# Redesigning a nanobody against a LigD domain protein

The target is a bacterial DNA polymerase LigD domain protein: MPLIEIARTKTKDEAMAALDTWRERYPAAADRLQPADVLVDGMRGPSSIWYRIRINLQHVPPDQRPRRRN

The starting nanobody, numbered sequentially along its chain: EVQLVESGGGLVEAGGSLRLSCVASGLEFKYADMAWFRQVPGQEREFVSHISRSDGKTYYADSVKGRFTISRDNAKNAMYLQMNELKPDDTAVYYCAAVQYSNRPSRRPSYYDFWGQGTQVTVSS

Here is the predicted structure of the unmutated complex.
């Protein structure tokens, strides 16, 4: 699965804001996503909870995907 | 377990008003996009209205625009549909629908993961 991580945040509200910012930055990719392509994880660390957002790009044509660095 | 429970349906004369409510439990309501659909027996579910989680932006089917108003109250885990100037063609079972972490509104029922059991609205001539 072509998963990318777009945010790590201390609060879920910050995670949702990052998701919204990502959608504005990559509108062509965002238009192709299905709800299940957005993965929001609550992560348990030693002393705190934090949140991770990953996007599954499986429905996004390769030419519309955000660029990656090698 | 996610539950969506609609209420407020009933019988009303044409030109009248009703207010539907949908109370949600078992999901993170403030991170959900919410929608109303309606269905007449023998027909597919029809999109009525959508309200977005992020900015509260609202969307309407052309047939209800100007007459219906969708709203939400995240503190009460509730969504509402104010229906004014009701017409006999508005007669249907109205369904509350939800999807979490949504990207954008959709008019397709398959986009929404959670559904209520529906409330009947009947508009007489």
């Amino acid at each position: 699965m072509p998963l990318i991580e777009i945010a790590r945040t201390k609060t879920k509200d910050e995670a949702m804001a990052a998701l919204d910012t990502w959608r504005e930055r990559y509108p062509a990719a965002a238009d192709r996503l299905q709800p299940a392509d957005v993965l929001v994880d609550g992560m348990r660390g030693p002393s705190s909870i934090w949140y991770r957002i990953r996007i599954n790009l499986q429905h996004v044509p390769p030419d519309q995907r955000p660029r990656r660095r090698n | 377990e996610v539950q969506l429970v609609e209420s407020g349906g009933g019988l009303v004369e044409a030109g009248g008003s009703l207010r539907l409510s949908c109370v949600a439990s078992g999901l993170e309501f403030k991170y959900a996009d919410m929608a109303w659909f309606r269905q007449v027996p023998g027909q597919e579910r029809e999109f009525v209205s959508h309200i977005s989680r992020s900015d509260g932006k609202t969307y309407y089917a052309d047939s209800v625009k100007g007459r219906f108003t969708i709203s939400r109250d995240n503190a009460k885990n509730a969504m509402y549909l104010q229906m004014n100037e009701l017409k006999p063609d508005d007669t249907a079972v109205y369904y509350c629908a939800a999807v979490q972490y949504s990207n954008r509104p959709s008019r397709r029922p398959s986009y929404y993961d959670f559904w209520g059991q529906g409330t009947q609205v009947t508009v007489s001539s």

All structures and binding effects here come from computation, not measurement.

## Step 1: S54R and Y111W

Binder S54 in CDR2 grazes target D20, and Y111 in CDR3 rests on target P35. Do S54R and Y111W give better affinity than the starting design has?

Prediction: Yes, better affinity, and this becomes the current lead. R54 packs against target D20 and forms a salt bridge with E24, despite the like-charged R23 nearby. W111 covers both Q34 and P35. Longer reach and a broader ring could each help.

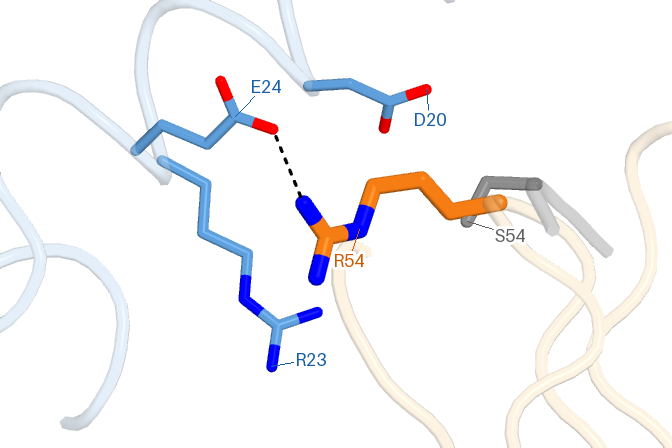
S54R near target D20, R23 and E24, with the old side chain gray, the new orange and target residues blue. Only one of the repeated predictions is pictured each time, with dashes for its possible hydrogen bonds; a bond that most other predictions lack is treated as absent in the text.

## Step 2: R53S

Binder R53 lies against target M16 and forms a salt bridge with D20. What is the expected effect of R53S?

Prediction: Greatly diminished binding, with no reliable docked structure. Serine is probably too short to reach M16, and it offers D20 no charge.

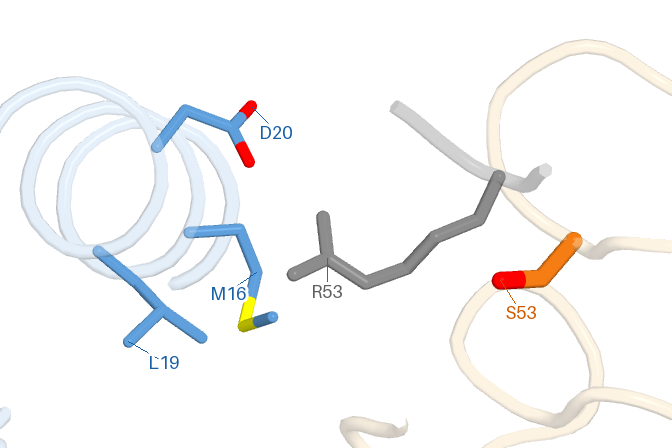
R53S beside target M16, L19 and D20.

## Step 3: Y31V and R108L

Binder Y31 in CDR1 packs against target K12, D13 and M16 and hydrogen-bonds to D13. Binder R108 only brushes Q34. Do Y31V and R108L improve recognition?

Prediction: No, recognition worsens sharply, and the binder's placement is uncertain. Losing tyrosine's ring and hydroxyl is the likelier cause, though the replacements are not separated.

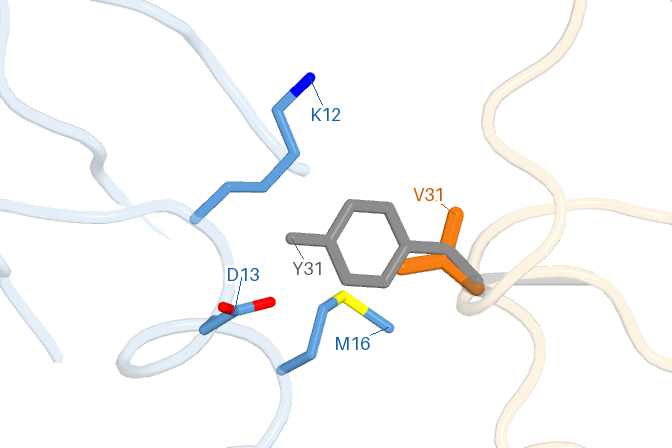
Y31V overlaid on the lead's pose, with target K12, D13 and M16.

## Step 4: R104E

Binder R104 hydrogen-bonds to the backbone of target D31 and L33. Should we expect R104E to boost binding?

Prediction: No, expect a steep decline, with no dependable pose. Glutamate cannot donate hydrogen bonds to backbone carbonyls, and it probably repels target D31.

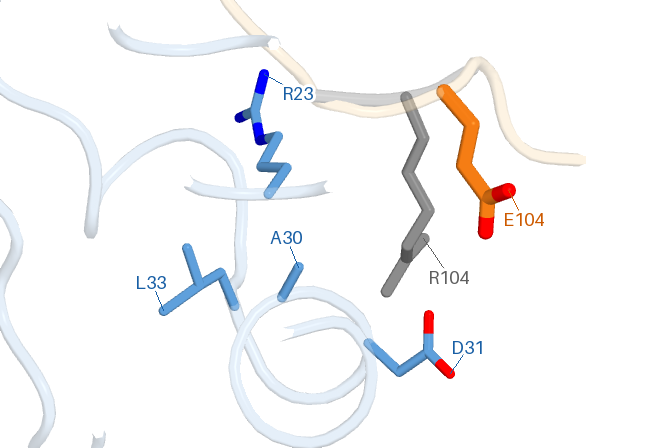
R104E among target R23, A30, D31 and L33.

## Step 5: E28N, K30Q and R54K

Binder E28, K30 and R54 form salt bridges with target K12, D13 and E24, respectively. Do E28N, K30Q and R54K give better affinity than the current lead has?

Prediction: No, far poorer affinity, and the complex cannot be modelled confidently. Neutral amides remove two charge pairs, a plausible cause, although the shorter lysine may also contribute.

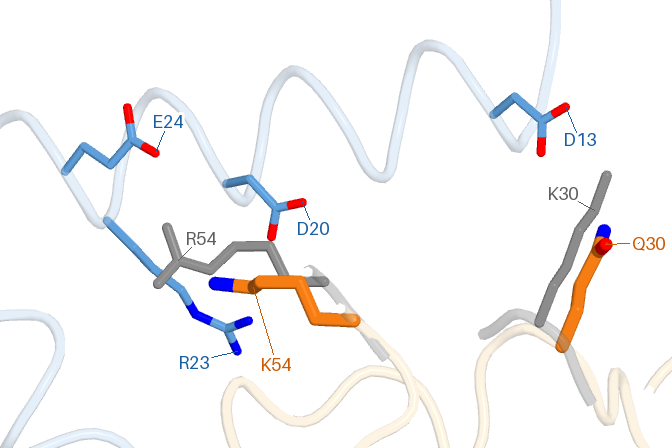
R54K and K30Q with target D13, D20, R23 and E24.

## Step 6: R54S and W111F

Binder R54 contacts target D20 and E24, while W111 spans Q34 and P35. In short, what should R54S and W111F do to binding?

Prediction: They are expected to diminish it. S54 hardly reaches D20 and loses the E24 salt bridge, and F111 keeps only P35. Either loss could matter.

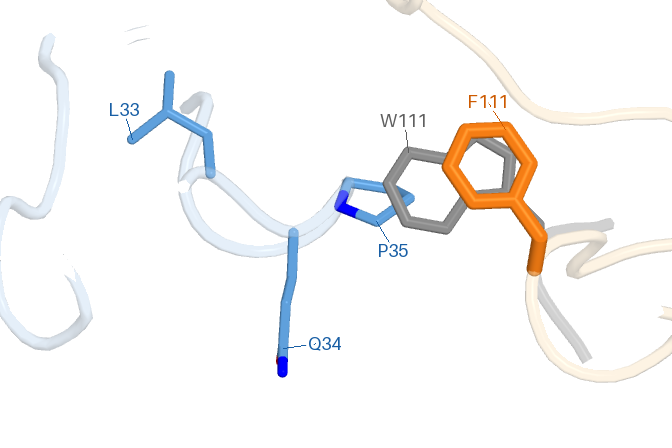
W111F beside target L33, Q34 and P35.

## Step 7: S52T

Binder S52 has no lasting contact with the target. Does S52T improve recognition?

Prediction: Yes, recognition improves, making this the current lead. T52 has no lasting contact either, but binder R54 gains a salt bridge with target D20, and Y101 a backbone hydrogen bond with R23. Other contacts disappear, including binder R53 against M16. The branched threonine may adjust CDR2, but the contacts offer no clear explanation.

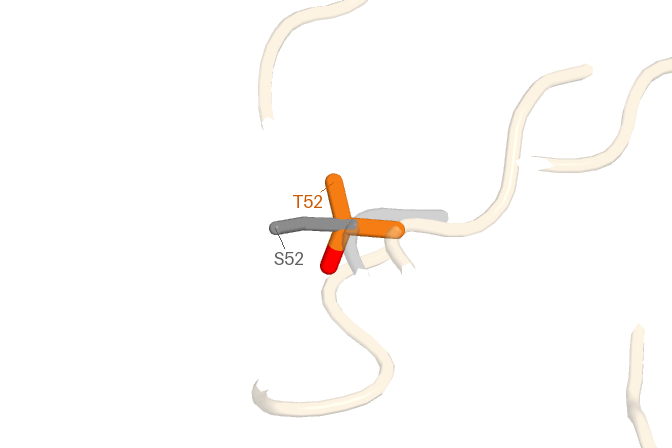
S52T, with no target residue near enough to draw.

## Step 8: W111F

Binder W111 still covers target Q34 and P35. Should we expect W111F alone to boost binding?

Prediction: No, expect a decline. F111 packs only against P35, and a new hydrogen bond from binder R104 to the target's L33 backbone does not compensate. Tryptophan's larger surface seems to suit this patch better.

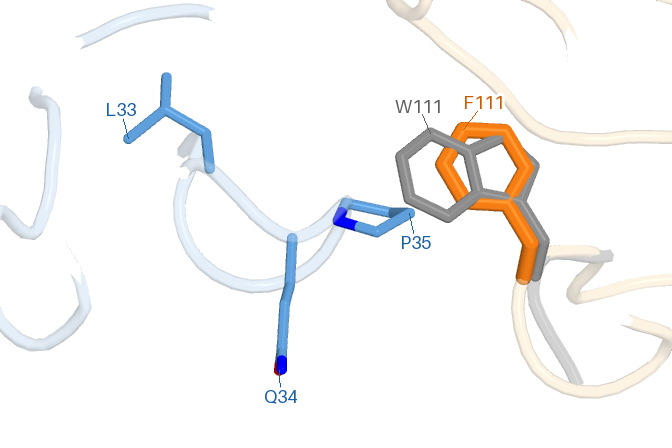
W111F with target L33, Q34 and P35.

## Step 9: K30N, Y31H and Y101E

Binder K30 and Y31 both bond to target D13. Binder Y101 packs against target K12, M16 and V40 and hydrogen-bonds to K12 and, through backbone, R23. Do K30N, Y31H and Y101E give better affinity?

Prediction: No, much poorer affinity, without a trustworthy pose. Glutamate probably fits badly against nonpolar M16 and V40, but both partners of D13 change too, so the cause is unresolved.

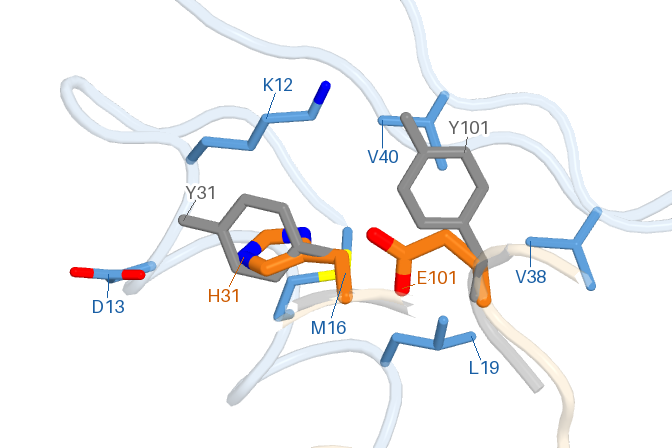
Y101E and Y31H overlaid on the lead's pose, with target K12, D13, M16, L19, V38 and V40.

## Step 10: R54S, N103G and W111F

Binder R54 pairs with target D20 and E24, N103 skims R23, and W111 lies over Q34 and P35. What is the expected effect of R54S, N103G and W111F?

Prediction: Diminished binding. S54 loses both salt bridges, G103 stays marginal, and F111 loses Q34. Since W111F is unfavorable alone, the other replacements cannot be judged individually.

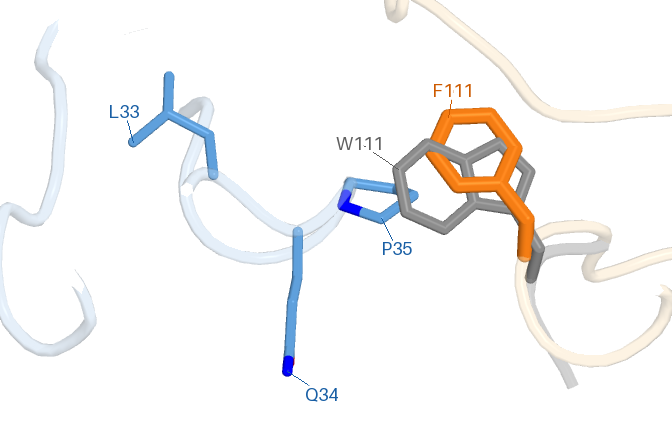
W111F next to target L33, Q34 and P35.

## Step 11: E28F, Y31F and R104K

Binder E28 pairs with target K12, Y31 hydrogen-bonds to D13, and R104 engages target D31 through both charge and a hydrogen bond to its backbone. Do E28F, Y31F and R104K improve recognition?

Prediction: No, recognition is far worse, and no pose is convincing. The phenylalanines can make neither the salt bridge nor the hydrogen bond, which seems more damaging than exchanging one positive residue for another.

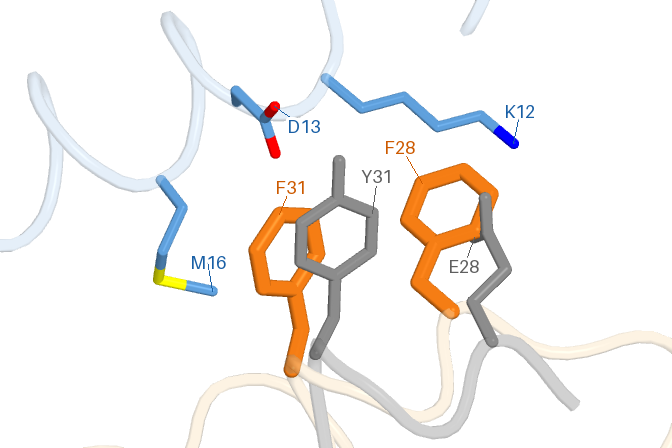
Y31F and E28F beside target K12, D13 and M16.

## Step 12: Y31D

Binder Y31 rests on target K12 and M16 while bonding to D13. Should we expect a boost from Y31D?

Prediction: No, expect a large decline, with the binding geometry uncertain. Aspartate might attract K12, but it gives up the ring and brings negative charge near D13. This lone replacement supports a central role for the tyrosine.

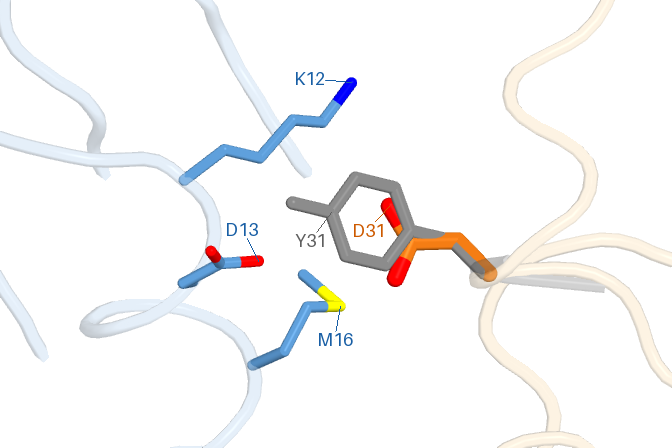
Y31D overlaid on the lead's pose, with target K12, D13 and M16.

## Step 13: D55R, S102A and D113Q

Binder D55 and D113 make no persistent target contacts, and S102 just grazes target R23. Do D55R, S102A and D113Q give better affinity than the current lead has?

Prediction: Yes, better affinity, and all three carry forward. Q113 now packs against target P35, while R55 stays out of contact and A102 remains marginal. The added packing may help, as may shedding two negative charges when facing an acid-rich surface.

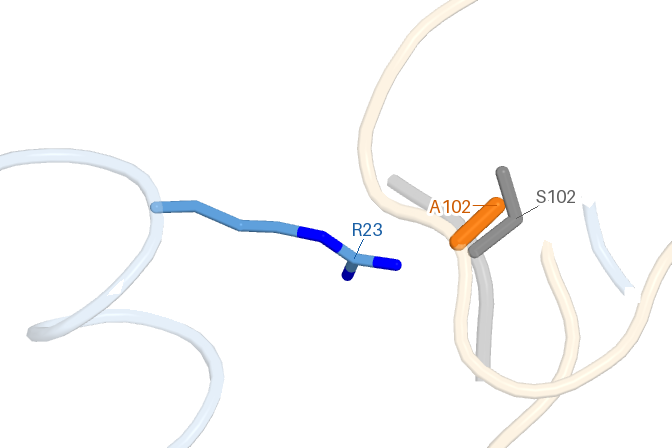
S102A near target R23.

## Step 14: A32S, G56S and R104K

Binder A32 and G56 lack steady target contacts, while R104 hydrogen-bonds to the backbone of target D31. Briefly, what should A32S, G56S and R104K do?

Prediction: They are expected to enhance binding, and this becomes the current lead. K104 keeps the hydrogen bond and adds a salt bridge with target D31. Neither serine makes steady contact, and binder W111 loses Q34. The salt bridge may explain the gain, though indirect help from the serines is possible. Lysine's acceptability here points toward the phenylalanines in step 11.

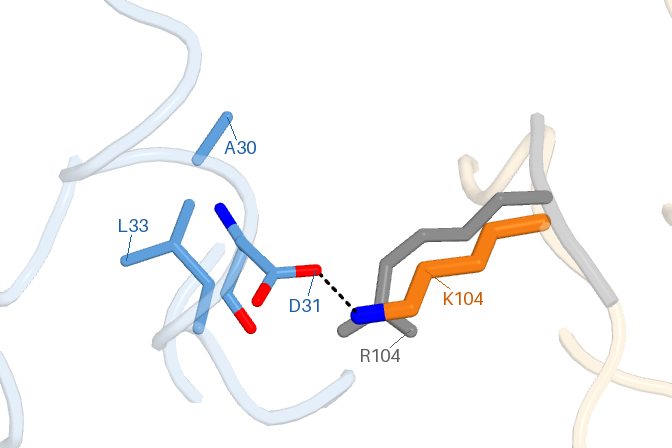
R104K with target A30, D31 and L33.

## Step 15: K30R, Y31S and Y101W

Binder K30 pairs with target D13, and both Y31 and Y101 pack against K12 and M16 while making hydrogen bonds. Do K30R, Y31S and Y101W improve recognition?

Prediction: No, recognition worsens greatly, leaving no credible pose. Arginine preserves the charge, but serine removes a ring and tryptophan may crowd its site. Losing Y31 could be enough by itself.

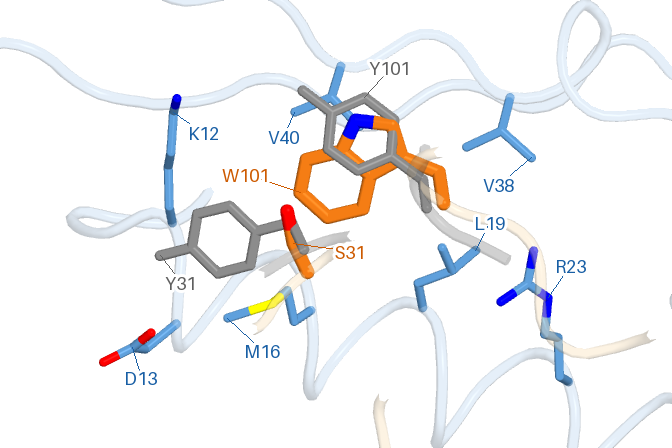
Y101W and Y31S overlaid on the lead's pose, with target K12, D13, M16, L19, R23, V38 and V40.

## Step 16: V99T, K104R and R108K

Binder V99 packs against target P35, K104 bonds to target D31, and R108 has no stable contact. Should we expect V99T, K104R and R108K to boost binding?

Prediction: No, expect a decline. The more polar T99 scarcely meets P35, R104 keeps the backbone hydrogen bond but lacks the salt bridge, and K108 stays out of contact. Either lost interaction could be responsible.

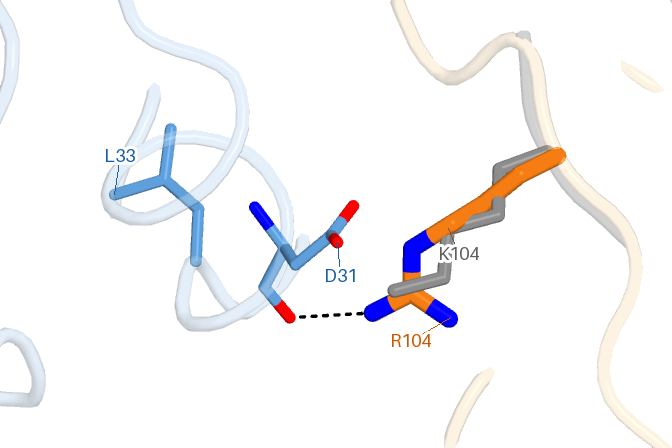
K104R beside target D31 and L33.

## What this target wants

The best design comes from step 14 and carries A32S, S52T, S54R, D55R, G56S, S102A, R104K, Y111W and D113Q. Its predicted binding is far better than the starting design's, with moderate confidence in the interface.

Final sequence: EVQLVESGGGLVEAGGSLRLSCVASGLEFKYSDMAWFRQVPGQEREFVSHITRRRSKTYYADSVKGRFTISRDNAKNAMYLQMNELKPDDTAVYYCAAVQYANKPSRRPSWYQFWGQGTQVTVSS

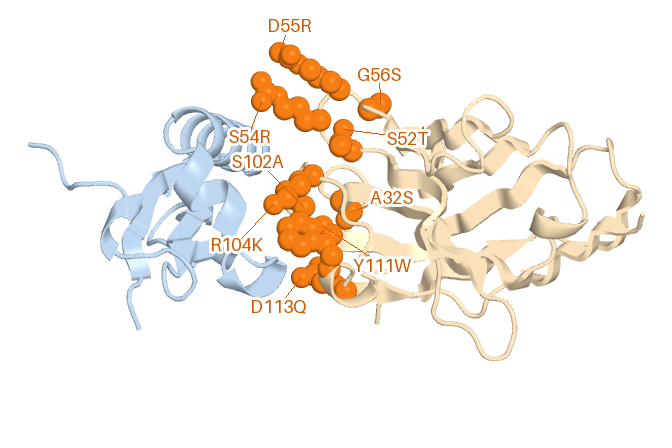
The final complex, with target pale blue, binder pale orange and side chains changed from the start as orange spheres.

Around target K12, D13 and M16, the predictions favor binder tyrosines at 31 and 101, which combine packing with hydrogen bonds, alongside negative E28 and positive K30. Every variant lacking Y31 fares far worse, whereas the other three positions are changed only in combinations.

The target's acidic residues favor long, positive side chains: binder R53 and R54 for D20 and E24, and lysine or arginine at 104 for D31, with lysine in the best design. Target P35 favors packing from binder V99, W111 and Q113. Just off the interface, threonine is preferred to serine at binder position 52.

The predictions argue against shortening R53 to serine, putting an acid at binder position 31 or 104, shrinking W111 to phenylalanine, or stripping several polar contacts from CDR1 at once.